# Shaping a nanobody against acyl carrier protein

A tyrosine flanked by acidic residues stands out on one helical face of the target, acyl carrier protein from Pseudomonas.

Target sequence: MDNEALRNKLNVMIAEQLGISEQEVSRGYGGYGHTLENLGADEYDIISLLMALSGEFGISISDEDAQTLDTPKAIYEYILKQTKG

Starting nanobody: QVQLQESGGGLVAAGGSLRLSCAASGNISNLYLMGWYRQAPGKERELVASISLLGRTYYADSVKGRFTISRDNAKNTVYLAMASLKPEDTAVYYCAASEFDPNRKRSPTDLDYDYWGQGTQVTVSS

In silico complex, binder last:
């Protein structure tokens, strides 16, 4: 999966979890850092999202790493590292 | 299928400190929230402190600044460090844990806890 396809799939999954548009998710990559909380996520949303991402991408996300995955950008970079590295 | 075991209770003079421990065992992979409740004689059980899987903490107003909850994932253990203890902190302290339920949004104070320990007595003498 190339980087654009990964970003698009991630945007769909985040948008679905939070009940927001993909355009709204995409603004979180613009270097101004929008947290998942600023996009409307509570802690249940974040945990649910990370569990779904683990299943979708076949990766394991430790509790310690999960605590750092608070923006769409951080999640994108994490998945990229775990799947392409 | 989760077992919780408390330790660290006892008798302490007012102004003193104790550290409670709660070790979790069994099928612990789905635990989301762990915390401490207390129940004094003739009173209802009350939430004292909790810590989520992501490290978010809650404290009852009566213990803020005096109690600290922490979580050691490697040992599957939650701790309650209690400082500046008062006679009104005298109670049986219960460890509790809830499983993650992806179909619900909940705050720590609104969650039903699925598992409970047997309790450990804390007695603060005046």
């Amino acid at each position: 999966m190339d980087n654009e396809a990964l970003r698009n799939k991630l945007n769909v999954m985040i948008a679905e979890q939070l009940g927001i548009s993909e355009q709204e998710v995409s603004r979180g990559y613009g270097g101004y850092g929008h947290t998942l909380e600023n996009l409307g996520a509570d802690e249940y949303d974040i945990i649910s999202l990370l569990m779904a991402l683990s299943g979708e991408f076949g990766i394991s996300i430790s509790d310690e790493d999960a605590q750092t995955l608070d923006t769409p950008k951080a999640i994108y970079e994490y998945i990229l590292k775990q799947t392409k590295g | 299928q989760v077992q919780l075991q408390e330790s660290g209770g006892g008798l302490v003079a007012a102004g003193g400190s104790l550290r409670l421990s709660c070790a979790a065992s069994g099928n612990i992979s789905n635990l989301y929230l762990m915390g401490w409740y207390r129940q004094a004689p003739g009173k209802e059980r009350e939430l004292v402190a909790s810590i989520s899987l992501l490290g978010r903490t809650y404290y009852a107003d009566s213990v803020k600044g005096r109690f600290t909850i922490s979580r050691d994932n490697a040992k599957n253990t939650v701790y309650l460090a209690m400082a500046s203890l008062k006679p009104e902190d005298t109670a049986v302290y219960y460890c509790a844990a809830s499983e993650f339920d992806p179909n619900r949004k909940r705050s720590p104070t609104d969650l039903d806890y699925d598992y409970w320990g047997q309790g450990t007595q804390v007695t603060v003498s005046s």

All structures and binding effects here are model predictions, not experimental findings. Numbering is sequential along each chain. Swapped residues belong to the binder, and the residues they touch belong to the target. Each mutant is built on the running best and compared with it.

## N30->F

Q: Can I order N30->F without worrying about losing binding? N30 sits in CDR1, with no contacts to go by because the starting design has no reliable pose.

A: Yes, predicted binding improves greatly, and this becomes the running best. F30 rests against target L50, M51 and I61, and its backbone hydrogen-bonds to D63. The ring probably anchors the loop on a hydrophobic patch that suits polar asparagine poorly.

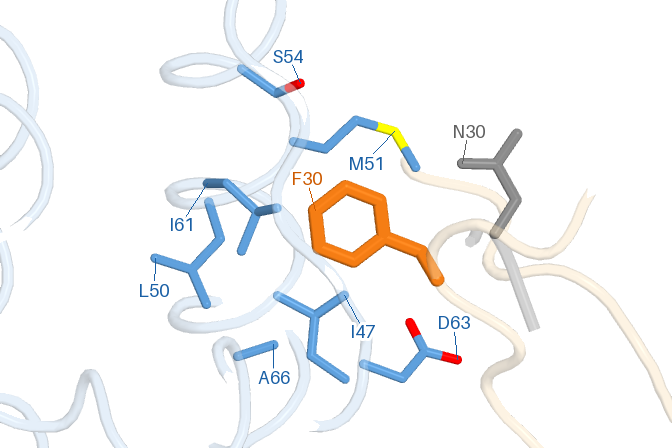
N30->F near target L50, M51, I61 and D63, with the old binder overlaid on the new pose, the old side chain gray, the new orange and target residues blue. Dashes in these pictures mark polar contacts in a single prediction; only those that persist from model to model count as bonds in the text.

## L31->A, L53->I, L54->G

Q: Do these swaps improve binding, or are they a liability? In CDR1, L31's backbone hydrogen-bonds to D63. In CDR2, L53 touches I47 and D63, while L54 lies against E43, I46, I47 and Q67, with a backbone hydrogen bond to E43.

A: They are a large predicted liability, leaving no reliable pose. Removing the side chain at 54 plausibly uncovers the target's isoleucines, though the other swaps may share the blame.

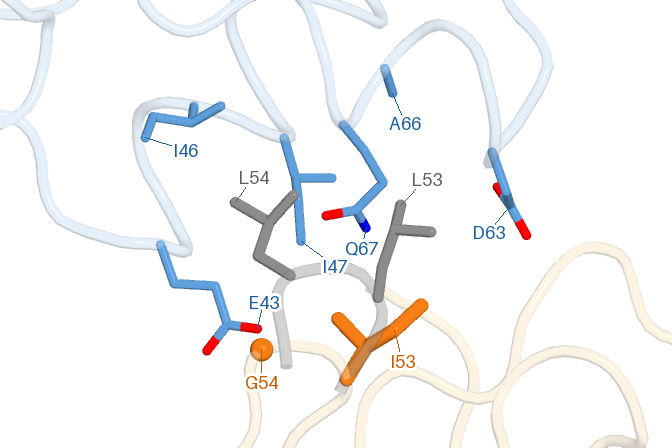
L54->G and L53->I near target E43, I46, I47 and D63.

## S29->G, F30->I, Y32->F, L54->V

Q: Is this mutant a worse binder than the running best? In CDR1, S29 grazes D63, F30 covers the hydrophobic patch, and Y32 touches I47 and hydrogen-bonds to E43. L54 lies over I46 and I47.

A: Yes, it is predicted to bind far worse, with no dependable placement. Phenylalanine lacks tyrosine's hydrogen-bonding hydroxyl, and the smaller side chains at 30 and 54 may fall short of their partners.

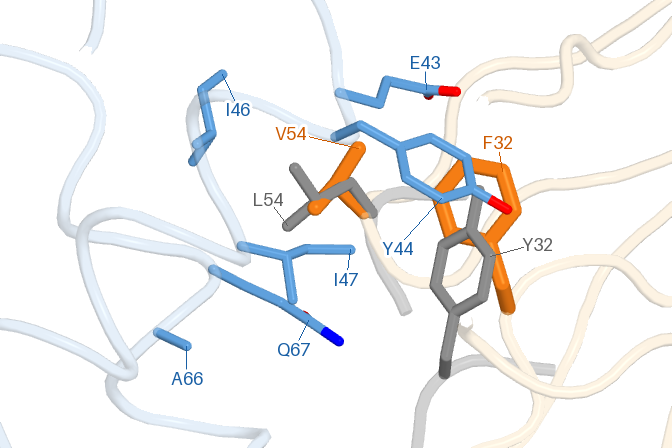
L54->V and Y32->F near target E43, Y44, I46 and I47.

## S29->Q, L54->F, K105->R

Q: Can I order these swaps without risking binding? S29 brushes D63, and L54 meets E43, I46, I47 and Q67. In CDR3, K105 forms a salt bridge with D42 and leans on Y44.

A: Yes, binding should improve, and all three carry forward. Q29 hydrogen-bonds to the backbone of I61. F54 keeps leucine's neighbours without the backbone bond to E43, and R105 keeps lysine's contacts. Binder F30 gains I47 and A66, while L53 trades I47 for A66. Fuller packing and the new hydrogen bond may both help, but no swap can be credited alone.

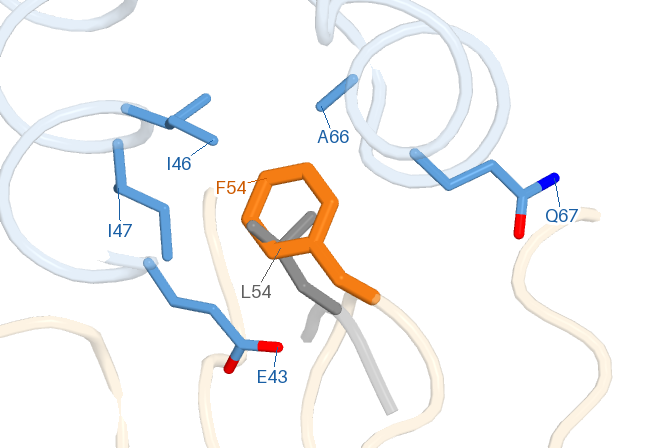
L54->F near target E43, I46, I47 and Q67.

## R56->K

Q: Does R56->K improve binding, or is it a liability? R56, in CDR2, rests against E43.

A: Neither; it is predicted to be about neutral, and the running best keeps R56. Lysine also rests against E43, suggesting that either long, positive side chain serves here.

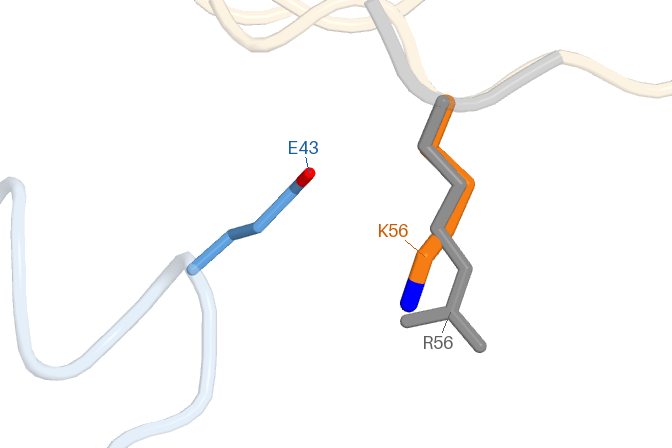
R56->K beside target E43.

## Q29->M, F30->W, F54->D

Q: Is the binder worse after these swaps? Q29 bonds to the I61 backbone, F30 touches I47, L50, M51, I61 and A66, and F54 covers I46 and I47 beside E43.

A: Yes, predicted binding is far weaker, and the pose becomes uncertain. Aspartate would bring negative charge near E43 and hydrophobic surface. Methionine cannot replace glutamine's hydrogen bond, and tryptophan may crowd the patch.

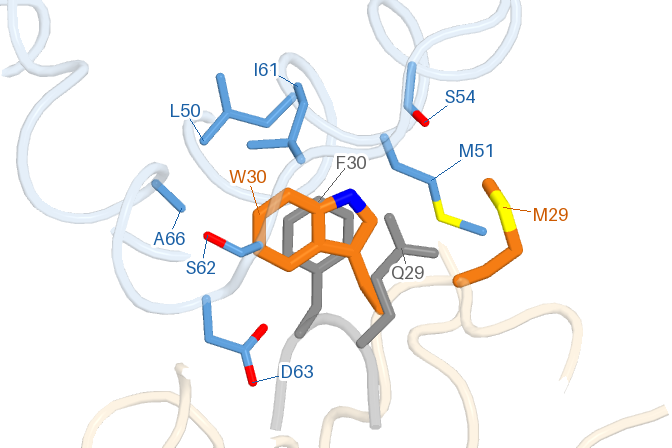
F30->W and Q29->M near target L50, M51, I61 and D63.

## L53->P, F100->Y, R105->L

Q: Can I order this mutant without losing binding? L53 touches D63, A66 and Q67. In CDR3, F100 nestles against Y44, I47, S48 and M51, and R105 pairs with D42.

A: No, binding likely drops sharply, and no convincing pose emerges. Leucine cannot form the salt bridge, proline may distort CDR2, and tyrosine adds a hydroxyl to a largely nonpolar contact. Any of these could be responsible.

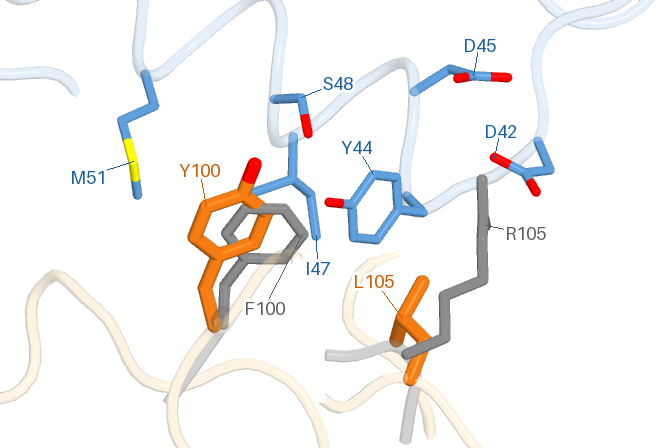
F100->Y and R105->L, overlaid on the earlier pose, near target D42, Y44, I47 and M51.

## S52->I, F54->M, F100->R

Q: Do these swaps help binding or hurt it? S52, in CDR2, hydrogen-bonds to E43, while F54 and F100 both touch I47.

A: They hurt predicted binding badly, and the binder has no clear placement. Isoleucine lacks serine's hydroxyl, and both rings are gone. Arginine may seem suited to an acidic target, but position 100 faces uncharged residues.

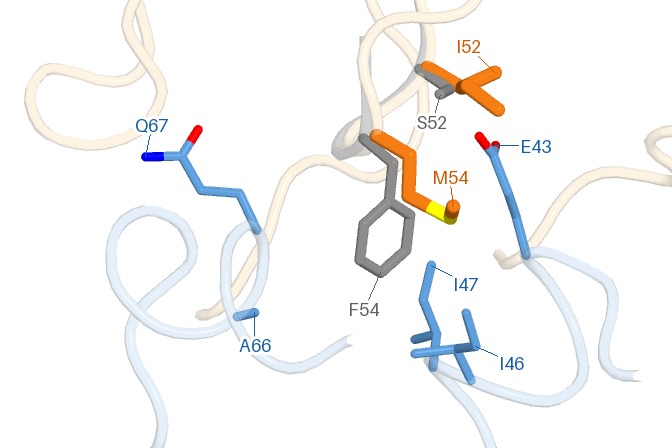
F54->M and S52->I, overlaid on the earlier pose, near target E43, I46 and I47.

## L53->H

Q: Is the binder worse after L53->H than the running best? L53 lies against D63, A66 and Q67.

A: Yes, it is predicted to bind far worse. H53 hydrogen-bonds to D63 but no longer touches A66 or Q67. In CDR1, Q29 loses its bond to I61, and F30 loses L50 and I61. The new polar contact seems to come at the cost of the neighbouring loop's fit.

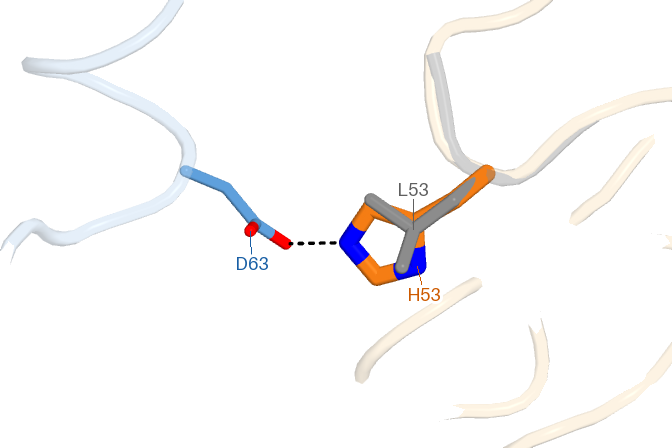
L53->H beside target D63, with the old binder overlaid on the new pose.

## F30->M, Y32->W, D101->L

Q: Can I safely order these swaps? F30 fills the hydrophobic patch, Y32 meets E43 and I47, and D101 in CDR3 just brushes Y44.

A: No, binding likely falls steeply, with no trustworthy pose. Flexible methionine may be a poor substitute for the ring at 30, but this mutant cannot separate that from the other swaps.

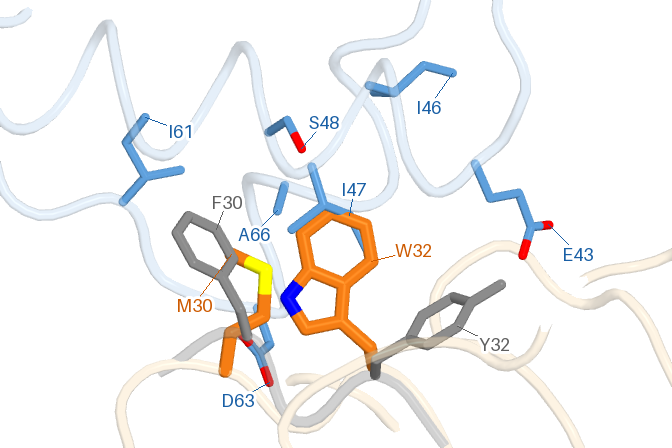
F30->M and Y32->W, overlaid on the earlier pose, near target E43, I47, I61 and D63.

## Q29->G, F30->I, L53->G, N103->G

Q: Is this set an improvement or a liability? Q29 and F30 both engage I61, L53 touches D63, A66 and Q67, and N103 in CDR3 skims Y44.

A: It is a severe predicted liability, and the pose is unresolved. The glycines remove side chains and probably loosen the loops, while isoleucine offers less surface than phenylalanine.

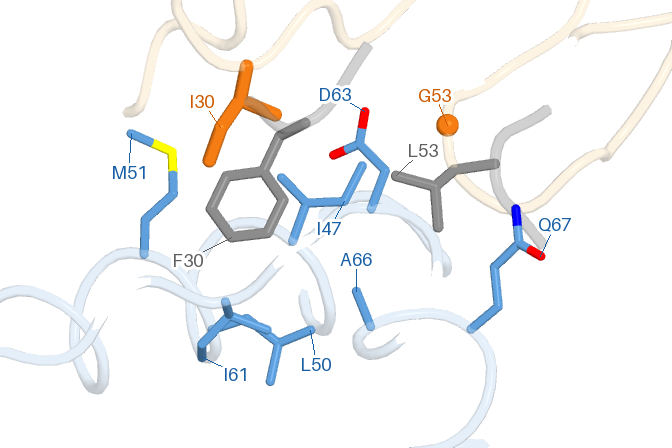
F30->I and L53->G near target L50, M51, I61 and D63.

## Q29->M, L31->D, L53->F

Q: Does this mutant bind worse than the running best? Q29 bonds to the I61 backbone, L31's backbone bonds to D63, and L53 also touches D63.

A: Yes, far worse by prediction. D31 puts a negative charge close to D63. M29 touches M51, F53 keeps leucine's partners, and binder I28 reaches I47, but F30 loses I47, L50 and M51. Repulsion or the bulkier residue at 53 may be pushing CDR1 out of position.

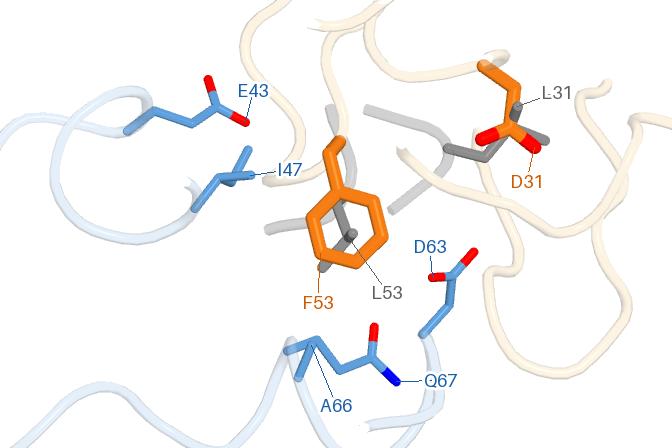
L53->F and L31->D near target I47, D63, A66 and Q67.

## L31->I, Y32->W, R56->K, N103->T

Q: Can I order these swaps and expect to keep binding? L31's backbone bonds to D63, Y32 bonds to E43 and touches I47, R56 rests on E43, and N103 skims Y44.

A: Yes, binding should improve, and all four join the running best. W32 retains tyrosine's contacts and adds Y44, while I31 preserves the backbone bond. K56 only grazes E43, and T103 has no lasting contact. Binder Q29 loses its bond to I61, and L53 trades A66 and Q67 for I47.

The broader ring at 32 is a plausible source of the gain, though it is not tested alone. Its earlier poor showing may reflect the accompanying F30->M and D101->L.

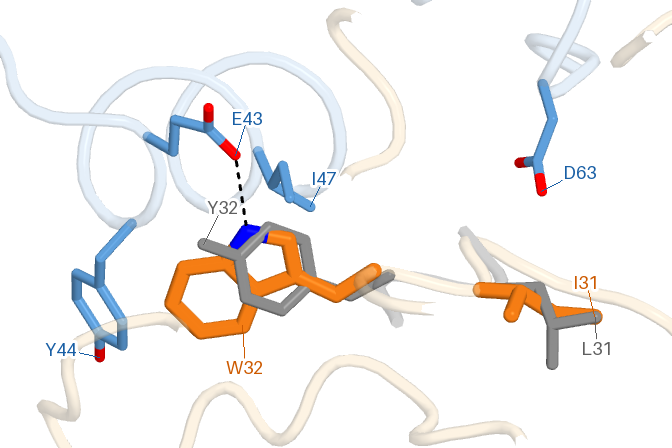
Y32->W and L31->I near target E43, Y44, I47 and D63.

## L53->A, F54->S, K56->N, R104->L

Q: Do these swaps strengthen binding or weaken it? L53 touches I47 and D63, and F54 covers I46 and I47. K56 and CDR3's R104 lightly brush E43 and Y44, respectively.

A: They greatly weaken predicted binding, leaving no settled pose. CDR2 probably loses much of its hydrophobic grip, and shedding positive charge may also hurt against this acidic surface.

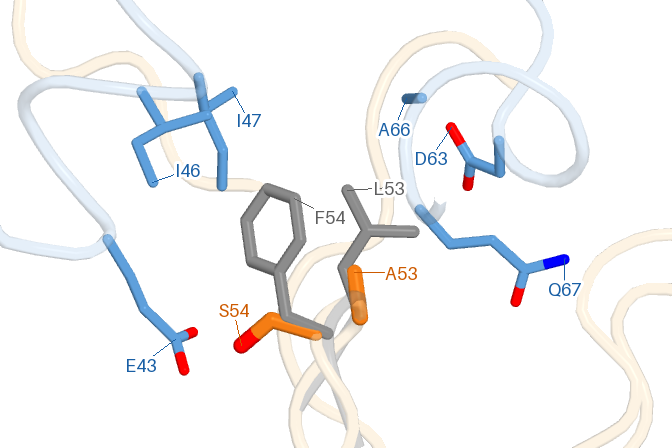
F54->S and L53->A, overlaid on the earlier pose, near target I46, I47, D63 and Q67.

## F30->S, F54->Y, K56->Q, P108->L

Q: Is the binder worse after these swaps? F30 covers the patch around L50 and I61, F54 lies over I46 and I47, and K56 and CDR3's P108 graze E43.

A: Yes, modelled binding is far poorer, and its placement is unreliable. Small, polar serine would leave the patch bare, which could explain the loss without showing whether tyrosine fits at 54.

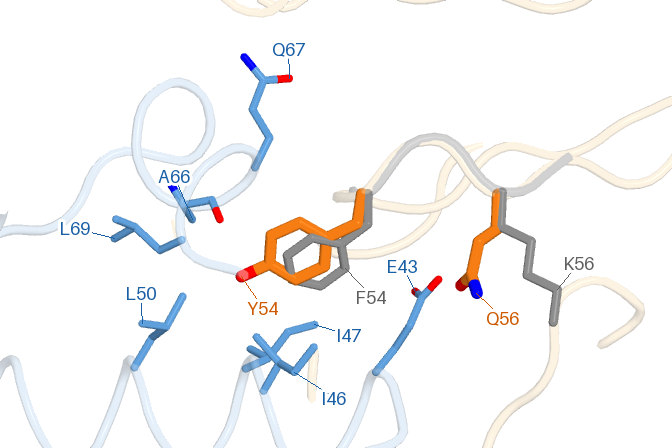
F54->Y and K56->Q, overlaid on the earlier pose, near target E43, I46, I47 and Q67.

## F30->I, L53->R, F100->L

Q: Can I order this mutant without worrying about binding? F30, L53 and F100 all touch I47, and both phenylalanines also reach M51.

A: No, binding likely drops a long way, with no credible pose. Smaller aliphatic side chains may not fill the rings' space. Arginine could in principle pair with D63, but would also bring charge close to I47.

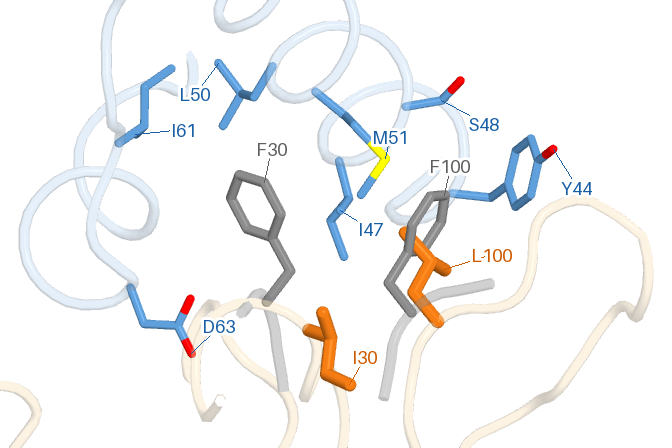
F100->L and F30->I, overlaid on the earlier pose, near target Y44, I47, M51 and I61.

## What this target wants

The best design combines N30->F, S29->Q, L54->F, K105->R, L31->I, Y32->W, R56->K and N103->T. It is predicted to bind far better than the start, with a confidently modelled interface.

Final sequence: QVQLQESGGGLVAAGGSLRLSCAASGNIQFIWLMGWYRQAPGKERELVASISLFGKTYYADSVKGRFTISRDNAKNTVYLAMASLKPEDTAVYYCAASEFDPTRRRSPTDLDYDYWGQGTQVTVSS

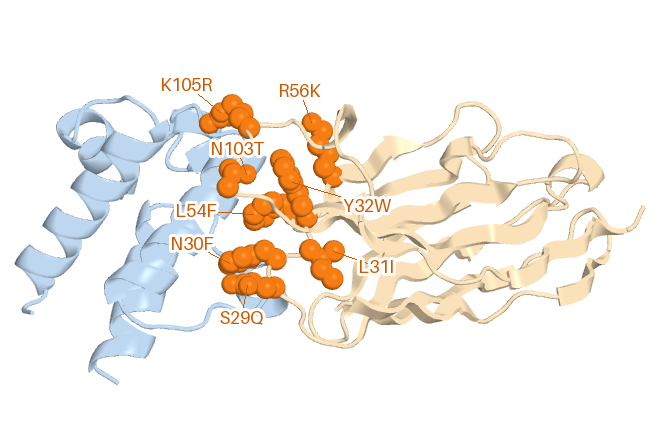
The final complex, with the target pale blue, the binder pale orange and side chains that differ from the start as orange spheres.

The predictions favor hydrophobic side chains gathered around target I47: binder F30, W32, L53, F54 and F100. The clearest evidence is for phenylalanine at 30, which also covers L50, M51, I61 and A66, and for leucine over histidine at 53. Both positions are tested by single swaps, whereas the other members of this group change only in combinations.

Around that core, the predictions favor partners for the target's acids. Binder W32 and S52 hydrogen-bond to E43, the backbone at 30 and 31 bonds to D63, and R105 forms salt bridges with D42 and D45. The framework contributes too, with R71 pairing with D63 and N73 bonding to Q67. Position 56 accepts arginine or lysine.

The predictions argue against shrinking or charging the hydrophobic core, placing an acid beside D63, or trading packing for a new hydrogen bond.